Researcher: The target is Rpo6, a subunit of the archaeal DNA-directed RNA polymerase.

Its sequence is: MISQDNLGSEEKGFEIKIGPPWLTRFERAKIIGIRALQISLGAPVLVEVGSHETDAIRIAEKELESGLLPIIIVRWTPEGKIQEIPLKYLKLHPP

The starting design, a minibinder of 91 residues, is: SLEEIEREVKRVLERLKEEPSEEELEELMERLFTLMDRAILEARKEGKDAKAVVEKFIREIEAMPDGEGIDEVRDSALEGAGEFIEILENA

Where does it sit on the target?

Modeller: On a mostly helical surface, where the target's Phe26, Ala29, Gly33, Ile34, Leu37, Leu41 and Ile57 lie alongside its polar Arg25, Lys30 and Ser40. The binder presents helices 2 and 4. All structures and binding effects here are computed predictions, not experimental measurements.

Researcher: Is the first step, arginine 44 to lysine in binder helix 2, likely to hurt the interaction?

Modeller: Yes, it is predicted to hurt. Arg44 hydrogen-bonds to the side chain and backbone of target Ser40 and rests against target Leu41. Lysine keeps the charge but may lack the reach and bonding geometry. That is an inference, since the variant cannot be placed reliably.

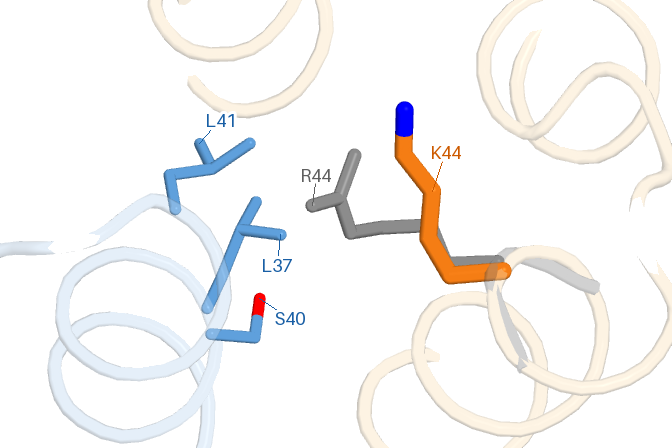
Arginine 44 to lysine is overlaid on the earlier pose, with the old side chain gray, the new one orange, and target Leu37, Ser40 and Leu41 blue. Each close-up shows one of several predicted models, with close polar atoms joined by dashes; the text follows the consensus of the predictions, so the two can differ.

Researcher: Does the binder gain or lose affinity with phenylalanine 33 to glutamate in helix 2, plus alanine 91 to leucine at its tail?

Modeller: It loses predicted affinity. Phe33 lies against target Phe26, Ala29 and Lys30, and Ala91 against target Leu41. The variant has no dependable placement. A charge may suit the Phe33 patch poorly, but the mutations are not separated.

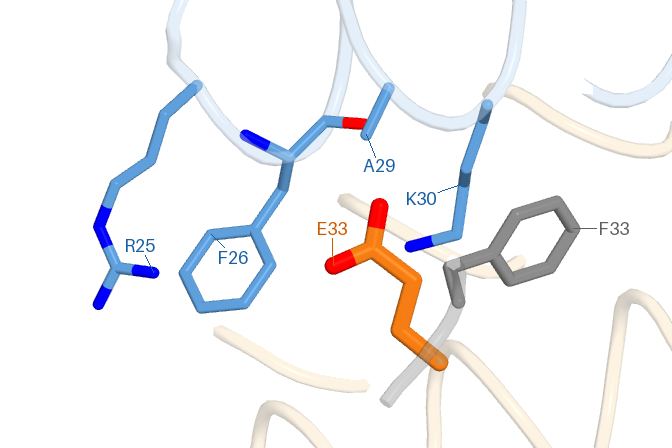
Phenylalanine 33 to glutamate is shown with target Arg25, Phe26, Ala29 and Lys30.

Researcher: Does phenylalanine 33 to aspartate alone undermine what the starting design does well?

Modeller: Yes, modelled binding is weaker. No clear binding geometry emerges, but a short acid is probably a poor substitute for a ring covering nonpolar surface.

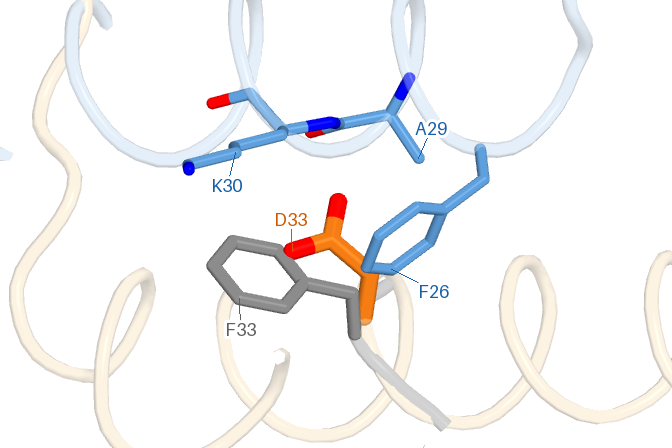
Phenylalanine 33 to aspartate is overlaid on the earlier pose beside target Phe26, Ala29 and Lys30.

Researcher: Would glutamate 30 to glycine in helix 2, with glutamate 83 to lysine in helix 4, hurt the interaction?

Modeller: Yes, that is the prediction. Glu30 forms a salt bridge with target Arg25, and Glu83 with target Lys30. The variant's contacts are uncertain, but glycine removes a charge and can loosen a helix, while lysine could repel Lys30.

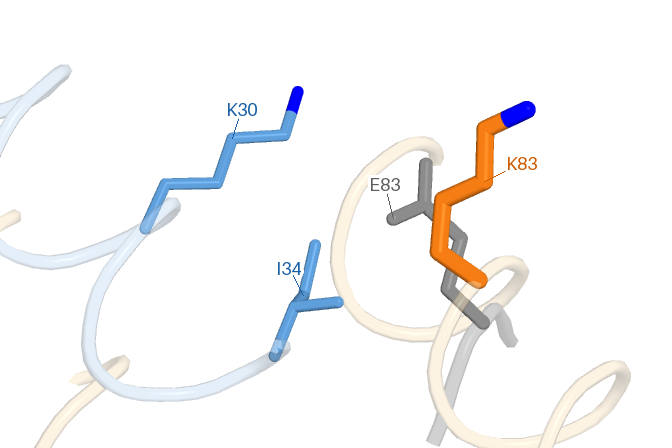
Glutamate 83 to lysine is shown with target Lys30 and Ile34.

Researcher: Is affinity gained or lost with arginine 11 to glutamate, in helix 1?

Modeller: It is predicted to be lost, so the start remains the best design so far. Arg11 has no consistent contact with the target, and the variant's placement is unresolved. The contacts don't explain this result.

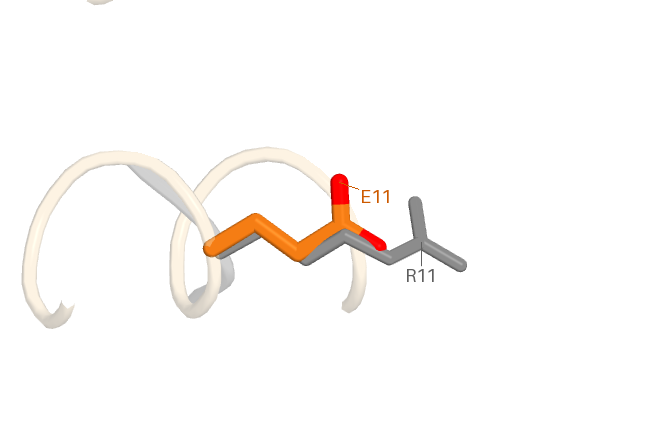
Arginine 11 to glutamate is overlaid on the earlier pose, with no target residue near enough to draw.

Researcher: Does aspartate 37 to leucine, in binder helix 2, undermine the interface?

Modeller: No, it builds on it, with a large predicted gain, and becomes the best design so far. Aspartate sits against target Gly33 and Ile57. Leucine keeps both and adds target Ala36 and Leu37. It probably fills the space over the glycine without the cost of burying a charge. Elsewhere, binder Glu30 reaches target Ala29, while Arg44 loses a hydrogen bond to target Ser40.

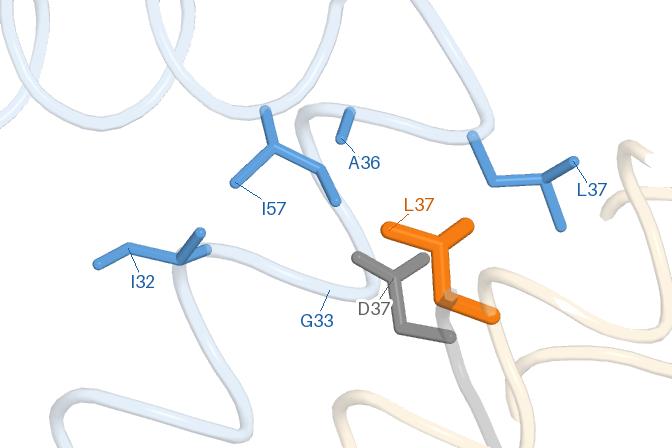
Aspartate 37 to leucine is shown with target Ile32, Gly33, Ala36, Leu37 and Ile57.

Researcher: With that leucine carried forward, is serine 76 to threonine in helix 4 likely to hurt?

Modeller: Yes, binding is expected to weaken. In this design, binder Ser76 only grazes target Trp76, whereas threonine meets target Phe26. Its branched side chain may fit the helix less comfortably.

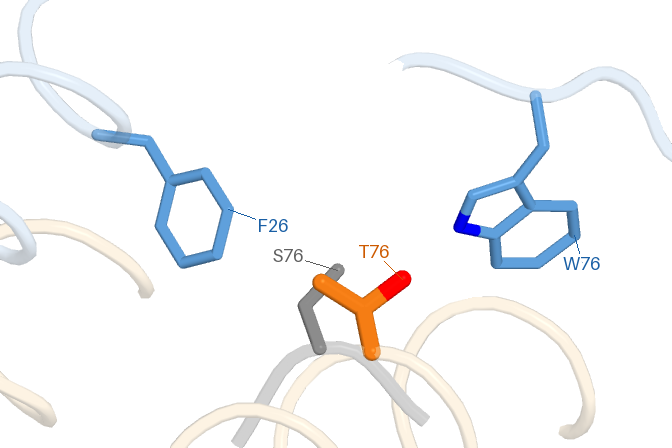
Serine 76 to threonine is shown with target Phe26 and Trp76.

Researcher: Does serine 76 to leucine gain or lose affinity?

Modeller: It loses predicted affinity too. Leucine also reaches target Phe26, and it suits helices well, so branching near the backbone cannot explain both results. Extra bulk may be unwelcome here. Serine stays.

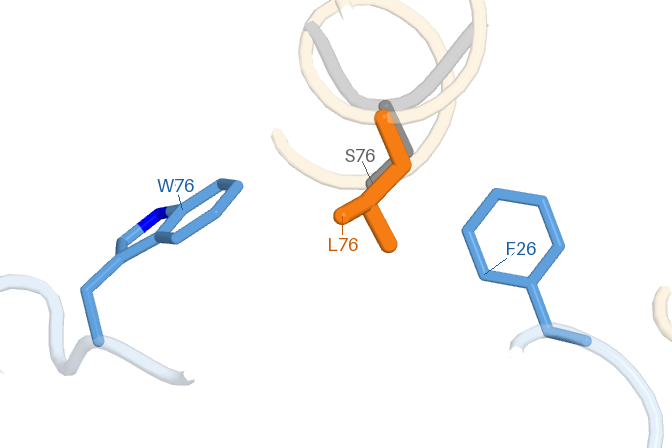
Serine 76 to leucine is shown with target Phe26 and Trp76.

Researcher: Do glutamate 23 to glutamine in helix 2 and glutamate 83 to alanine undermine the best design so far?

Modeller: No, the variant keeps pace in the predictions, though it is not carried forward. Position 23 gives up a marginal contact with target Arg25, and alanine still touches target Ile34, as Glu83 does. Binder Glu26 gains a hydrogen bond to the Arg25 backbone, while binder Leu37 loses target Ala36 and Leu37. Neither replaced glutamate seems essential here.

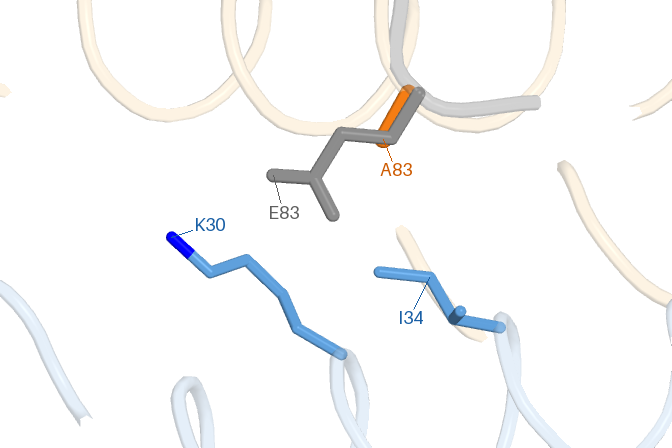
Glutamate 83 to alanine is shown with target Lys30 and Ile34.

Researcher: Is glutamate 30 to aspartate likely to hurt the interaction?

Modeller: Yes, it is predicted to hurt badly. Aspartate stays against target Ala29 but loses the salt bridge to target Arg25. The charge is unchanged, which suggests that glutamate's extra carbon supplies necessary reach.

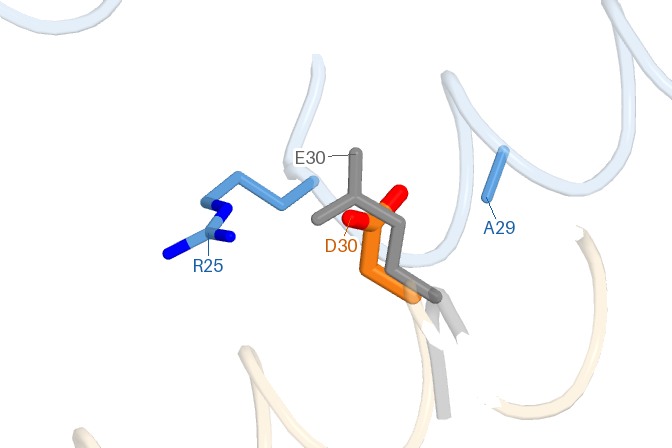
Glutamate 30 to aspartate is shown with target Arg25 and Ala29.

Researcher: What happens to affinity with leucine 41 to alanine in binder helix 2 and isoleucine 87 to leucine in helix 4?

Modeller: Computed affinity falls sharply. Position 41 loses its light touch on target Ser40. Position 87 keeps target Leu37 and Gln38 but loses Ile34. Binder Leu37 also leaves target Gly33, although binder Leu88 gains target Leu41. The nonpolar fit may be looser, but neither mutation can take the blame alone.

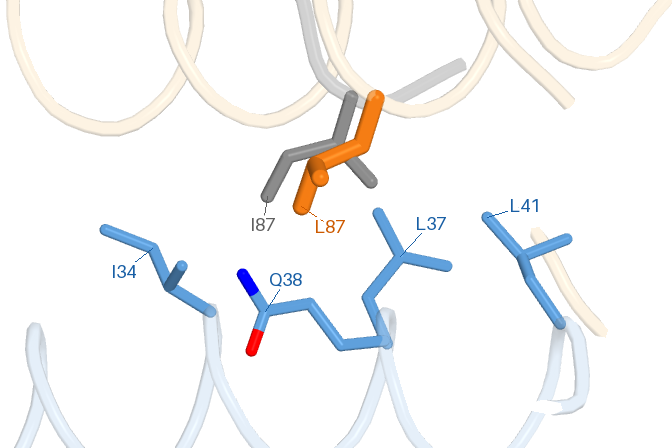
Isoleucine 87 to leucine is shown with target Ile34, Leu37, Gln38 and Leu41.

Researcher: Does glutamate 26 to tyrosine, in binder helix 2, undermine the design?

Modeller: Yes, predicted binding declines. Glu26 rests against target Arg25, which tyrosine only brushes. Packing is also lost between binder Glu27 and Arg25, and between binder Glu30 and target Ala29. An acid probably suits that positive neighbour better than a bulky ring does.

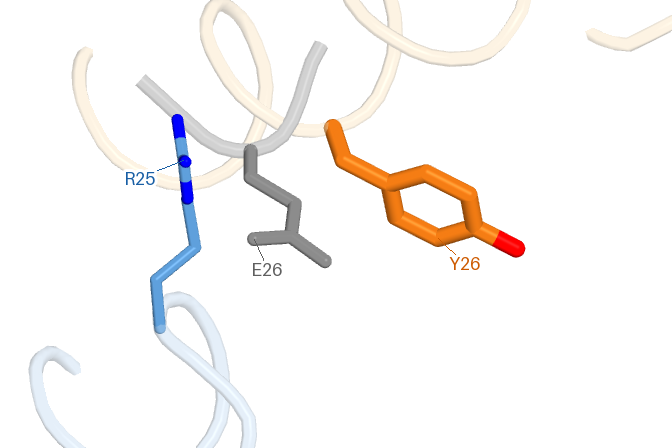
Glutamate 26 to tyrosine is shown with target Arg25.

Researcher: Would glutamate 83 to tryptophan and phenylalanine 84 to methionine, both in helix 4, hurt the interaction?

Modeller: Yes, the predicted loss is large. Position 83 still touches target Ile34. Methionine keeps the phenylalanine's contacts with target Gly33 and Leu37 but loses Ile34. A new salt bridge from binder Glu26 to target Arg25 does not compensate. Either the bulk at 83 or the missing ring at 84 could be responsible.

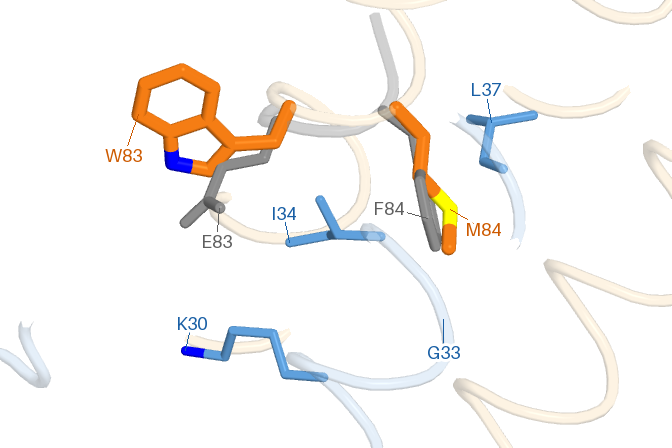
Phenylalanine 84 to methionine and glutamate 83 to tryptophan are shown with target Lys30, Gly33, Ile34 and Leu37.

Researcher: Does the binder gain or lose affinity with glutamate 27 to alanine in helix 2 and leucine 88 to lysine in helix 4?

Modeller: It is expected to lose a great deal. Glu27 forms a salt bridge with target Arg25, and Leu88 lies against target Leu37. The variant cannot be positioned with confidence. Removing a charge pair and putting a charge on nonpolar surface could both contribute.

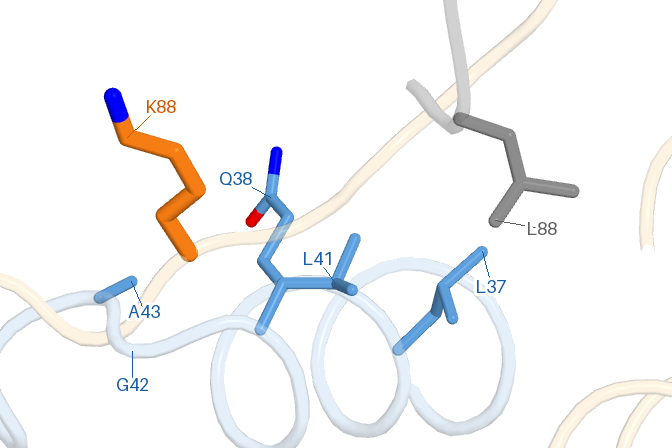
Leucine 88 to lysine is overlaid on the earlier pose beside target Leu37, Gln38, Leu41, Gly42 and Ala43.

Researcher: Do phenylalanine 84 to tryptophan and isoleucine 87 to leucine undermine the best design so far?

Modeller: No, they improve predicted binding, and both are carried forward. Tryptophan keeps an aromatic ring against target Gly33 and Leu37 and adds a hydrogen bond to the Gly33 backbone, which phenylalanine's ring cannot make. Both positions lose target Ile34. Binder Glu26 gains hydrogen bonds to target Thr24 and the Arg25 backbone, and Arg44 to the backbone of target Ser40. Tryptophan is a plausible contributor, but this step does not isolate it.

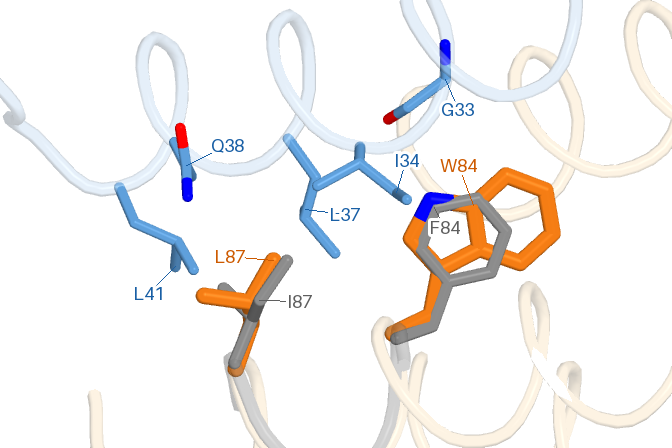
Isoleucine 87 to leucine and phenylalanine 84 to tryptophan are shown with target Gly33, Ile34, Leu37, Gln38 and Leu41.

Researcher: Take glutamate 27 to leucine, phenylalanine 33 to isoleucine, glutamate 72 to tyrosine in helix 4, and alanine 91 to valine. Are they likely to hurt?

Modeller: Yes, modelled binding is much weaker. Positions 27, 33 and 91 keep their target neighbours, and Tyr72 settles against target Trp76, which glutamate only skims. However, hydrogen bonds disappear between binder Glu26 and target Thr24, and between binder Ser76 and target Lys30. Isoleucine may also cover less surface than the ring, but the contacts single out no cause.

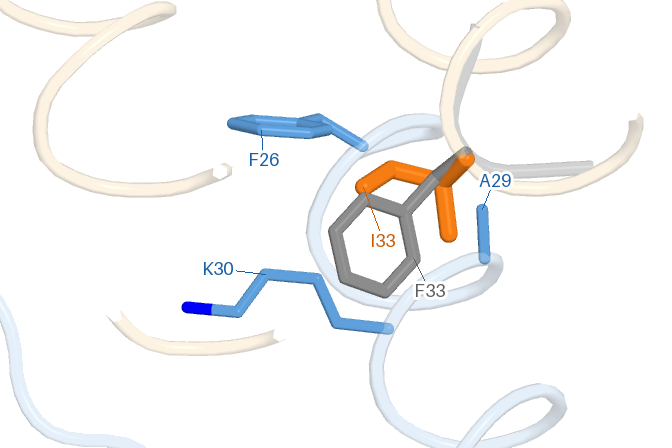
Phenylalanine 33 to isoleucine is shown with target Phe26, Ala29 and Lys30.

Researcher: Is affinity gained or lost with methionine 29 to arginine in helix 2, alanine 77 to leucine in helix 4, leucine 87 to isoleucine, and alanine 91 to methionine?

Modeller: Predicted affinity rises, making this the best design so far. Arg29 keeps methionine's contact with target Phe26, and Leu77 leans on that ring where alanine hardly reaches it. Ile87 recovers target Ile34, while Met91 keeps target Leu41 and adds Gln38. Binder Leu41 gains target Ala36 and Leu37, although binder Leu37 leaves Ala36 and Glu26 loses its hydrogen bonds. Broader nonpolar packing may explain the gain, which belongs to the mutations as a group.

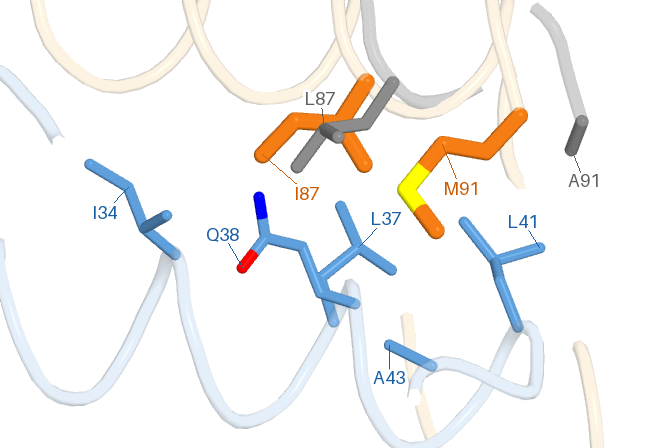
Leucine 87 to isoleucine and alanine 91 to methionine are shown with target Ile34, Leu37, Gln38, Leu41 and Ala43.

Researcher: Do arginine 29 to alanine, glutamate 30 to glutamine, leucine 37 to tyrosine and arginine 44 to methionine, all in binder helix 2, undermine that design?

Modeller: Yes, severely, according to the prediction. Ala29 still touches target Phe26, but Gln30 loses the salt bridge to target Arg25, and Met44 the hydrogen bonds to target Ser40. Tyr37 bonds to Ser40 itself, while shifting from target Ile32 and Gly33 to Ala36 and Leu37. Binder Leu41 loses its packing, perhaps displaced by the larger ring. Any of these changes could contribute.

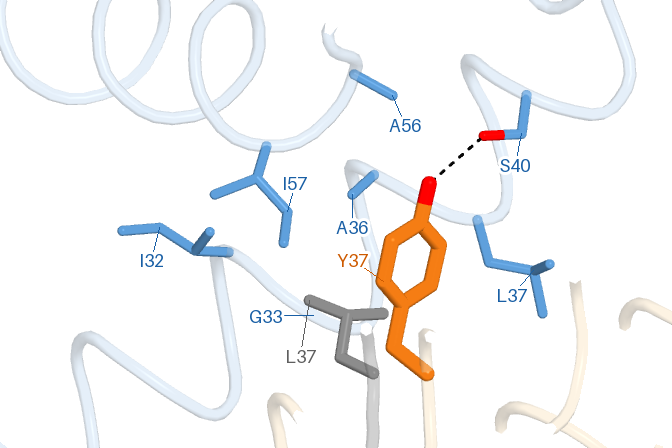
Leucine 37 to tyrosine is shown with target Ile32, Gly33, Ala36, Leu37, Ser40, Ala56 and Ile57.

Researcher: Which design ranks best overall?

Modeller: The one that differs from the start by Arg29, Leu37, Leu77, Trp84 and Met91. It is predicted to bind far better than the start, and its interface is modelled with confidence.

Its sequence is: SLEEIEREVKRVLERLKEEPSEEELEELRERLFTLMLRAILEARKEGKDAKAVVEKFIREIEAMPDGEGIDEVRDSLLEGAGEWIEILENM

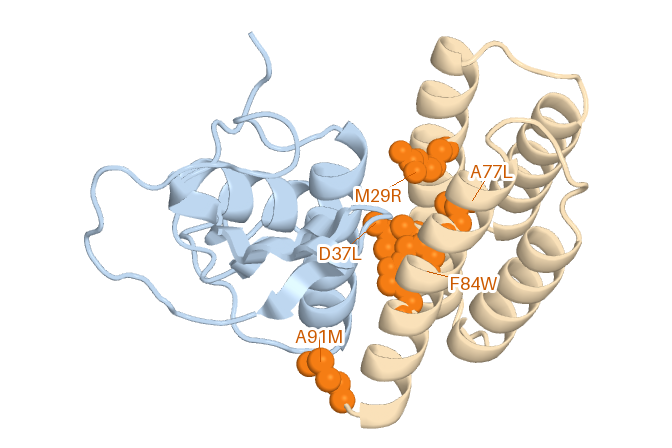
The final complex is shown with the target pale blue, the binder pale orange, and side chains that differ from the start as orange spheres.

Researcher: What does this target want from a binder?

Modeller: The predictions favor a nonpolar centre with long polar side chains at its edges. On binder helix 2, that means Phe33 against target Phe26, Ala29 and Lys30, and leucines at 37 and 41 over the patch around target Gly33, Ala36 and Ile57. Leucine at 37 is the only gain traced to a single mutation. At either end, Glu30 reaches target Arg25 and Arg44 bonds to target Ser40.

On helix 4 and the tail, they favor Trp84, Ile87, Leu88 and Met91 along target Ile34, Leu37, Gln38 and Leu41, with Leu77 against target Phe26, although that support comes from combined mutations. They argue against acids at binder positions 33 and 37, shorter side chains at 30 and 44 even with the charge preserved, and added bulk at 76.